# A helical minibinder against an LprI domain

The starting design was an 80-residue minibinder that laid two long helices against its target, with a shorter helix and a loop touching one edge. The target was a lysozyme inhibitor LprI N-terminal domain-containing protein from Rhodobacterales. Every structure and binding verdict here came from computation rather than experiment.

Target sequence: MAKLHHTLGTLCAALIWIAALSAPASGLPAAKRDLAYVFADCAGRMSAMMEFQWMFDGAASERTDVTITRFDVLIDATAGPEQTGRELLNWRIEAKMAQSRLLNLATFGQDERLRRQAARAAAQYVAHCEALLLG

Starting binder sequence: MKSTKKIIKLIRESERELAKLFKKFRKSPMFKKGQKAFQKDGGDAPNNPALQAIFAEYLAYLAEKRSGFYDFIYRYFDDD

Co-folded model of the target and the binder:
Amino acid sequence: MAKLHHTLGTLCAALIWIAALSAPASGLPAAKRDLAYVFADCAGRMSAMMEFQWMFDGAASERTDVTITRFDVLIDATAGPEQTGRELLNWRIEAKMAQSRLLNLATFGQDERLRRQAARAAAQYVAHCEALLLG
Amino acid sequence: MKSTKKIIKLIRESERELAKLFKKFRKSPMFKKGQKAFQKDGGDAPNNPALQAIFAEYLAYLAEKRSGFYDFIYRYFDDD
């Protein structure tokens, strides 16, 4: 009776260990890299928005500047020792250029349908980024 | 690996310098005319060629200066 209980507990523990060993060990580094990427992407997109707001809404640009700073703190908190400065720079700049293209199309594009699509996409990225800060 | 804090510092310094350059640009009579025309059209006149030309000049100026700052930052991390 006691030996059967011991054996049953060992089998349950072994099954848990097998499942844990099957979990992707690389998922943890990828998850941390994904967080730093998400925050760098948002810092870049908000930076594009800030520069665009300089043309039309200087007060909003000051609030956006604060938001960029909050993402920069999160980048610093989540970037691992294995991430290069060049990689973080690329992520942020690529996102900034992508957002700048959306904002330019939404404002100055000649096709009304494409303008509306770009405006929605730009707004969705900003809303997603702002939601990450409400945590 | 280069410091994340140093990258962030350099990028933010470049954005502060761009803000200073914009303040000088927005004092131009051409930019002020474009801004007023854009507001008068409710921000909804994307096909006005004169308005587009004014803001295209601003965007090109911004892109040129931004590119110069990024080239400097990339070289800082690569080989200089």

Binder helix 1 began with T4, I7 and I8 against a largely nonpolar patch formed by target I75, G85, L88 and L89. Further along, binder R12 paired with target D65 and D72, and E15 with target R92 and K96, before L18, A19 and F22 met target W54. Helix 2 and the following loop reached target M55, F56 and F108. Helix 3 ran back from that patch, past target E51, to target R86, L89 and I93.

## The ends of the binder chain

The first variant combined I7M and D80Q, and by the model's reckoning it was a stronger binder than the start. Binder I7 had rested on target G85 and L89, and the longer, flexible methionine reached L88 as well. Nearby, binder K2 gained a salt bridge to target D76, although E15 lost its bridge to target R92. Position 80 had no lasting contact in either form. Fuller nonpolar packing was a plausible cause, but neither change was tested alone. Both were carried forward in the best design so far.

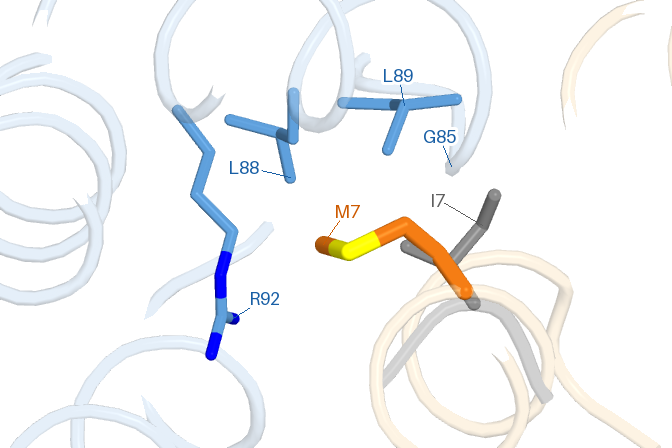
Binder change I7M, with the old side chain in gray, the new one in orange, and target G85, L88, L89 and R92 in blue. Here and below, any dashes link polar atoms that lie close in one sampled model; a bond that most other predictions lack is treated as absent in the text.

## Along helix 3

In the Q52H variant, predicted recognition of the target was intact. The glutamine had only grazed target F108 and Q110, whereas the histidine ring lay against F108. Binder F55 meanwhile lost touch with target M55, perhaps offsetting the gain, and the change was not kept.

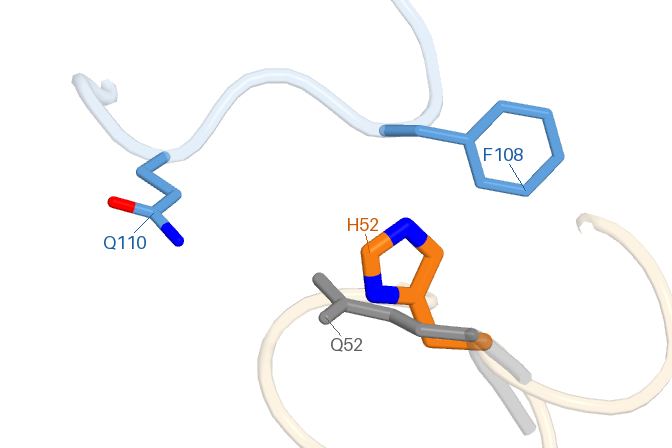
Binder change Q52H beside target F108 and Q110.

The computed consequence of K2L with L59Q was preserved binding. Leucine at binder position 2 gave up the salt bridge and backbone hydrogen bond to target D76. At 59, packing against target M55 and F108 gave way to a glutamine that merely brushed M55, S100 and N104. Neither original side chain seemed essential, but the pair offered no advantage and was dropped.

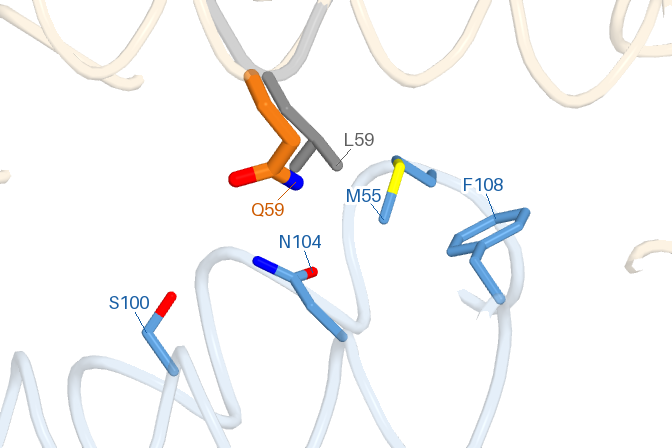
Binder change L59Q near target M55, S100, N104 and F108.

With Q52H and F77M made together, binding was likely to be comparable to that of the best design so far. The histidine again met target F108, and methionine took over the phenylalanine's contacts with target G85 and R86. An aromatic ring was apparently dispensable at binder position 77. Neither change was retained.

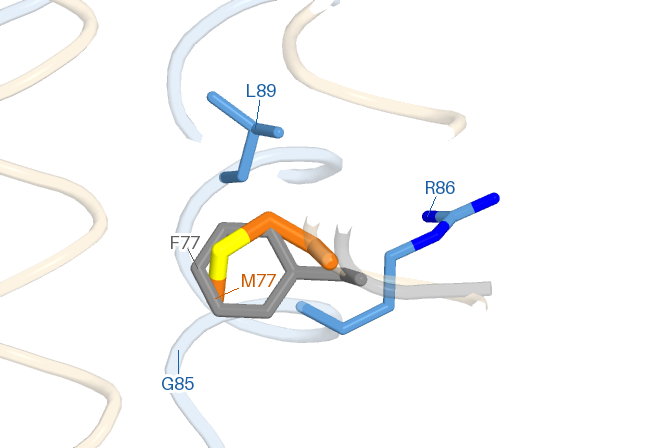
Binder change F77M beside target G85, R86 and L89.

The Y58M variant was expected to bind about as strongly. Methionine stayed against target M55 but could not reproduce the tyrosine's hydrogen bond to the backbone of target E51. That bond evidently contributed little, though with nothing gained the tyrosine remained.

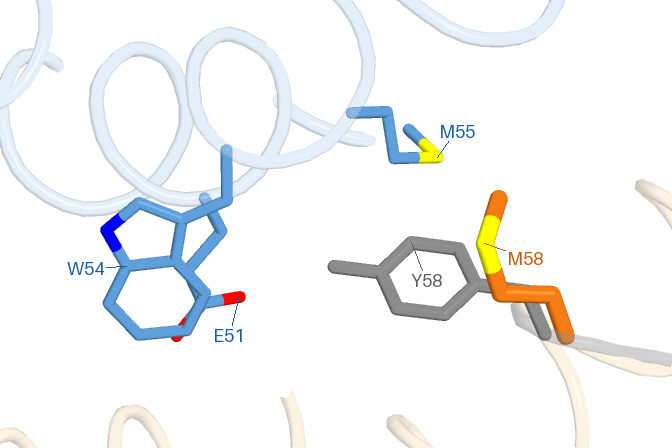
Binder change Y58M with target E51, W54 and M55.

In the A56G variant, modelled recognition roughly equalled that of the best design so far. Neither residue made lasting contact with the target. Glycine tends to loosen a helix, and the distant bonds from binder K2 to target D76 disappeared, but no clear penalty followed. Alanine stayed.

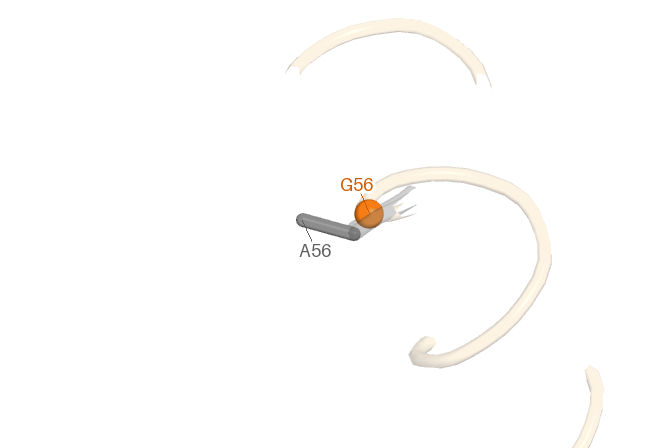
Binder change A56G, with no target residue close enough to be drawn.

By the model's reckoning, the F77E variant was a far weaker binder, and it was discarded. The phenylalanine had covered target G85 and R86, whereas the glutamate scarcely reached R86 and formed no salt bridge with it. Binder K5 also lost its bridge to target D76, although E15 regained one to target R92. Since methionine had been tolerated, position 77 probably needed nonpolar bulk. Glycine exposes a flat stretch of backbone that a greasy side chain can cover well, while a carboxylate prefers water.

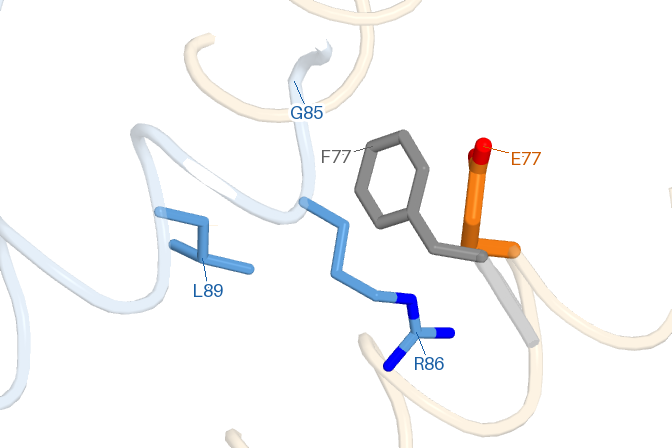
Binder change F77E near target G85, R86 and L89.

## The binder's middle segment and its flanking helices

In the variant carrying P46A and F77M, predicted recognition was maintained. Alanine in the binder loop kept the proline's contact with target R115 but lost that with F108, whose backbone gained a hydrogen bond from binder Q52. Methionine again covered target G85 and R86, consistent with a need for nonpolar bulk there. The pair was not adopted.

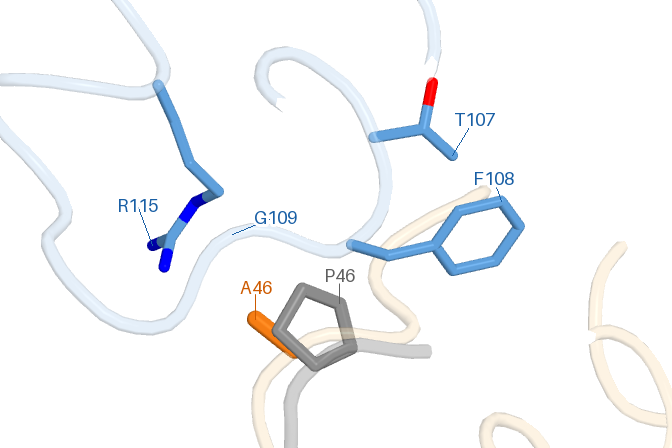
Binder change P46A near target T107, F108 and R115.

The modelled consequence of Q35K with Y70I was essentially unaltered binding. At binder position 35, a hydrogen bond to the backbone of target M55 was exchanged for packing on F56. Isoleucine at 70 still lay on target I93 but lacked the tyrosine's hydrogen bond to K96. Neither bond appeared critical, and both changes were set aside.

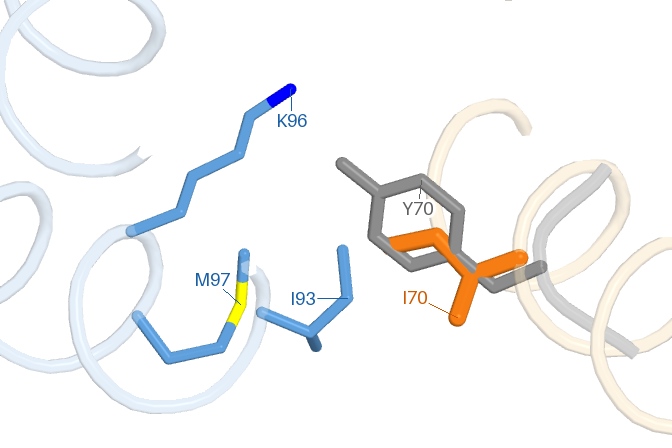
Binder change Y70I beside target I93, K96 and M97.

With Q35K alone, binding was again likely to be comparable. This time the lysine made only glancing contact with target M55, so nothing replaced the lost hydrogen bond. This suggested that position 35 added little to the interface, and the glutamine was left in place.

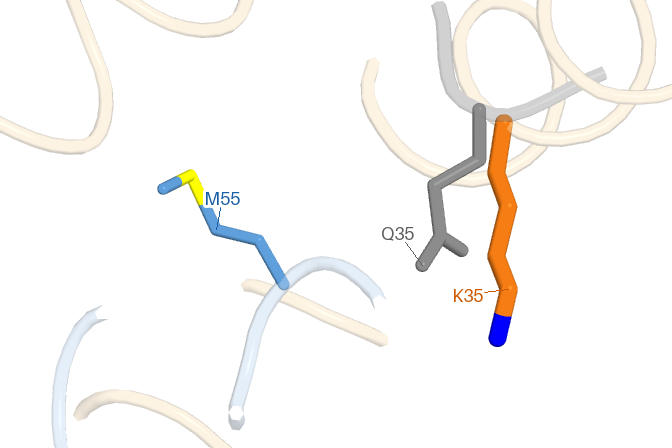
Binder change Q35K near target M55.

The variant with F22S and Y58M was predicted to bind about as strongly as the best design so far. Serine still touched target W54 despite the loss of the large ring. Binder M58 lacked the hydrogen bond to target E51 but packed on W54 as well as M55, and binder L62 also reached W54. These neighbours may have made up for the missing bulk. Neither change was carried forward.

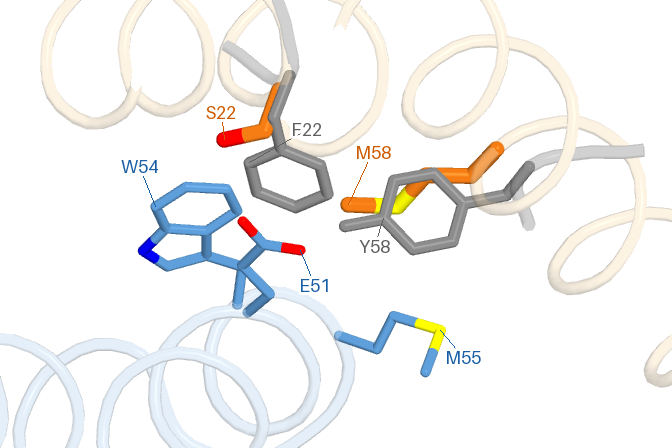
Binder changes F22S and Y58M around target E51, W54 and M55.

## The charged centre

In the variant combining E15R and Y70K, computed recognition was far poorer than in the best design so far. Binder E15 had hydrogen-bonded to target S47 and formed a salt bridge with K96. Arginine lost both, sat near the like charge of target R92, and paired with target D65, which binder R12 relinquished. Lysine at 70 kept the contact with target I93 but lost the hydrogen bond to K96.

Because the variant containing Y70I had lost that same bond without evident cost, the disrupted charge network was the likelier explanation. A new positive charge at 70 could also have hurt, and the two changes were not separated. Both were rejected.

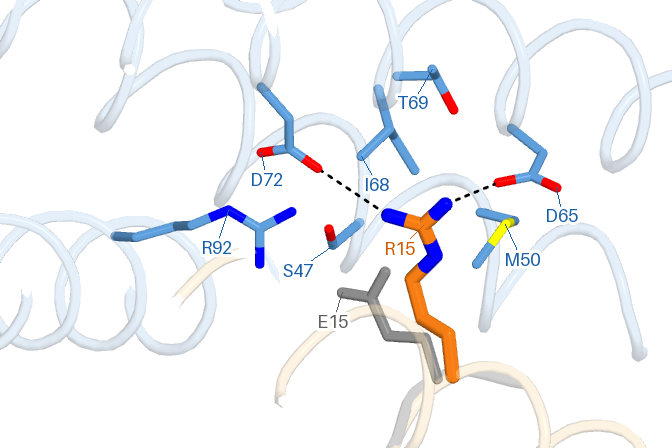
Binder change E15R among target S47, M50, D65 and R92.

By the model's reckoning, the R66Y variant was a weaker binder. The arginine had formed a salt bridge with target E51 and touched M97, though it lay close to the positive K96. Tyrosine packed against and hydrogen-bonded to both E51 and K96. These neutral contacts apparently could not replace the charge pair, so arginine was retained.

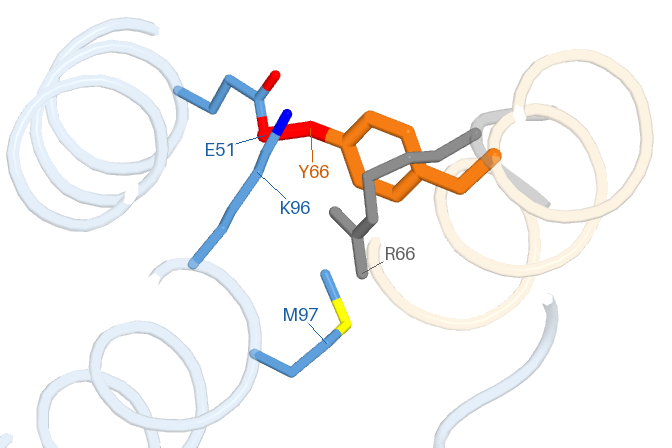
Binder change R66Y beside target E51, K96 and M97.

## Around target W54 and F108

In the A19G variant, predicted recognition was intact. The alanine's methyl group had rested on target W54, and glycine hardly reached the ring. That small contact seemed expendable, but removing it brought no benefit, and the change was dropped.

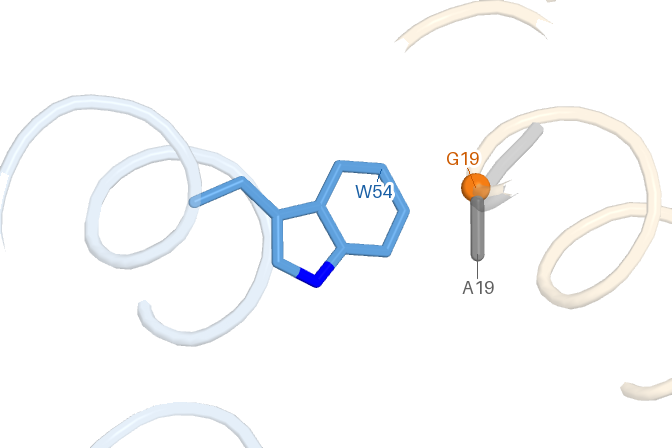
Binder change A19G next to target W54.

The expected consequence of A45S was preserved binding. Alanine in the binder loop had touched target F108, while the more polar serine found no regular partner. The same contact had vanished harmlessly in other variants, suggesting that it was marginal. Serine was not adopted.

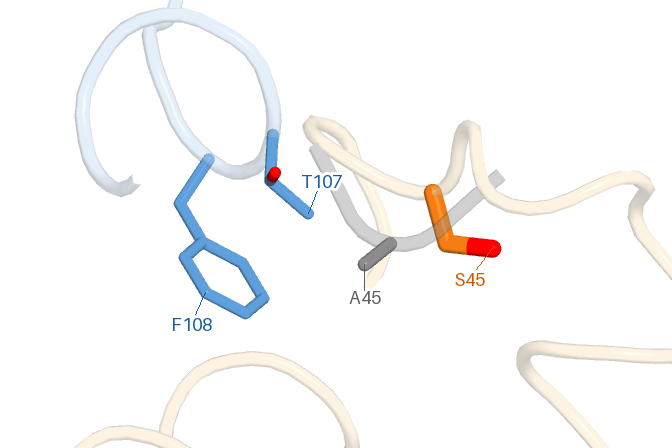
Binder change A45S near target T107 and F108.

With P46R, binding was likely to remain comparable. Arginine lost the proline's contact with target F108 and lay against R115, bringing two positive charges together. Water may have screened the repulsion at this edge of the interface. The best design so far was unchanged.

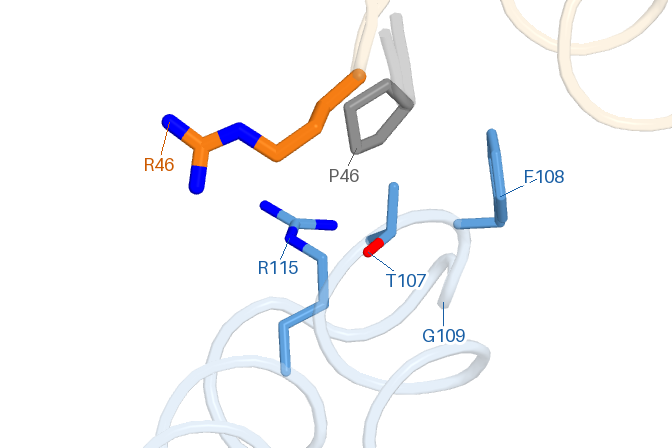
Binder change P46R near target T107, F108 and R115.

The F22A variant was predicted to bind more strongly, and it became the best design so far. Alanine still packed on target W54, and binder R26, one helical turn along, gained a hydrogen bond to the backbone of W54. Binder Y58 lost its bond to target E51. Removing the ring may have let R26 approach, but size alone was an incomplete explanation, since F22S with Y58M had produced neither that new bond nor a gain. Alanine's greater preference for helices may also have mattered.

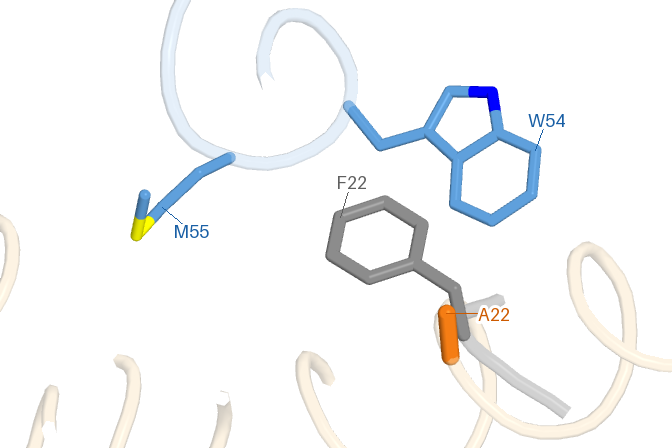
Binder change F22A beside target W54 and M55.

In the variant with F38Y and A45P, modelled recognition matched that of the new best design. Tyrosine lay on target F56 as phenylalanine had, with no new hydrogen bond from its hydroxyl. Proline packed on target F108, where the alanine had by then only skimmed T107. The extra contact made no clear difference, and neither change was kept.

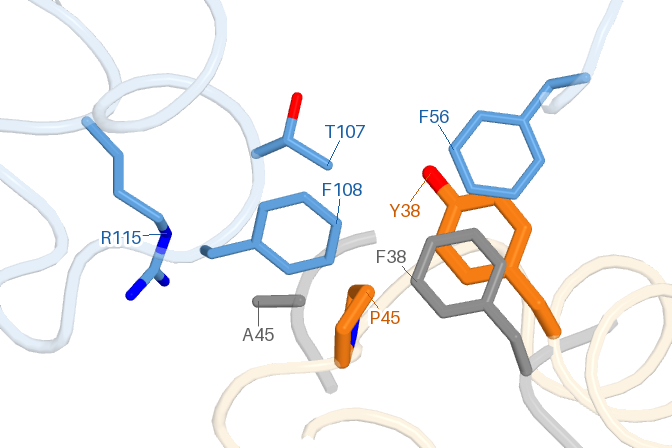
Binder changes F38Y and A45P near target F56, T107, F108 and R115.

By the model's reckoning, the variant with R26P and Y58Q was a weaker binder, and it was rejected. Proline lost the arginine's packing and hydrogen bond at target W54, and it may also have distorted helix 1. Glutamine at 58 still touched target M55, and binder Q39 gained a hydrogen bond to the backbone of target F56. The result fitted a useful role for R26, but the polar replacement at 58 could have shared the blame.

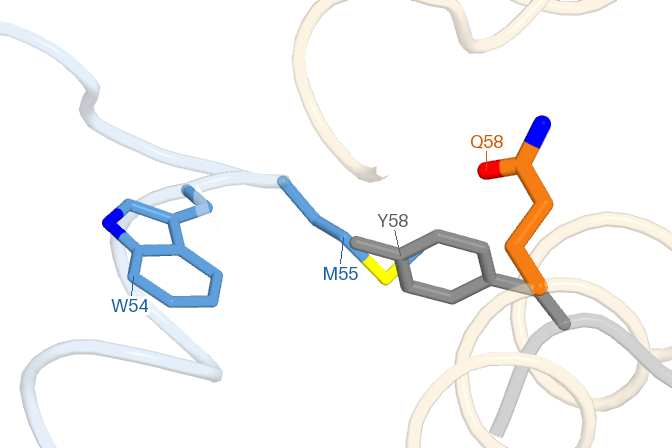
Binder change Y58Q beside target W54 and M55.

## What the target wants

The best design overall carried I7M, F22A and D80Q. It was predicted to bind far better than the start, with a confidently modelled interface.

Final binder sequence: MKSTKKMIKLIRESERELAKLAKKFRKSPMFKKGQKAFQKDGGDAPNNPALQAIFAEYLAYLAEKRSGFYDFIYRYFDDQ

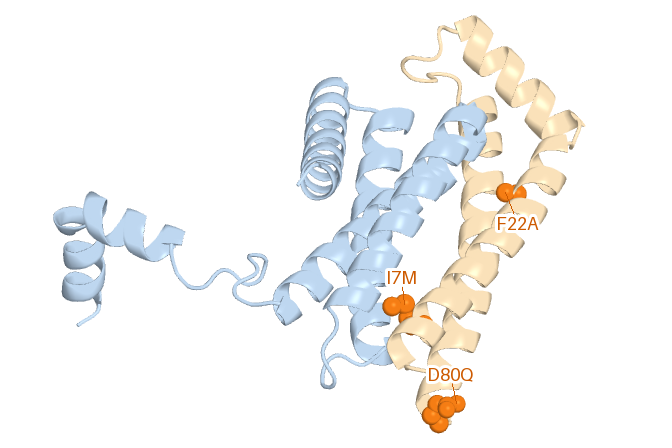
The final complex, with the target in pale blue, the binder in pale orange and the side chains that differ from the start as orange spheres.

The predictions favored nonpolar cover over target G85, L88 and L89, supplied by binder M7 and F77, with methionine an apparently acceptable substitute at 77. In the centre they favored complementary charges: binder E15 facing target K96, R66 facing target E51, and R12, never itself varied, facing target D65 and D72. At target W54, they preferred a small alanine at binder position 22, with R26 reaching the target backbone. Binder F55 and Y74 packed against the target at either end of helix 3, although their importance went untested.

Binder positions 2, 19, 35, 38, 45, 46, 52, 56 and 59 tolerated the substitutions tried, and 58 and 70 accepted other nonpolar side chains. The predictions argued against an acid at 77 and against trading the charge at 66 for neutral hydrogen bonds. On the evidence of paired changes only, they also disfavored positive charges at 15 and 70, and proline at 26 together with glutamine at 58.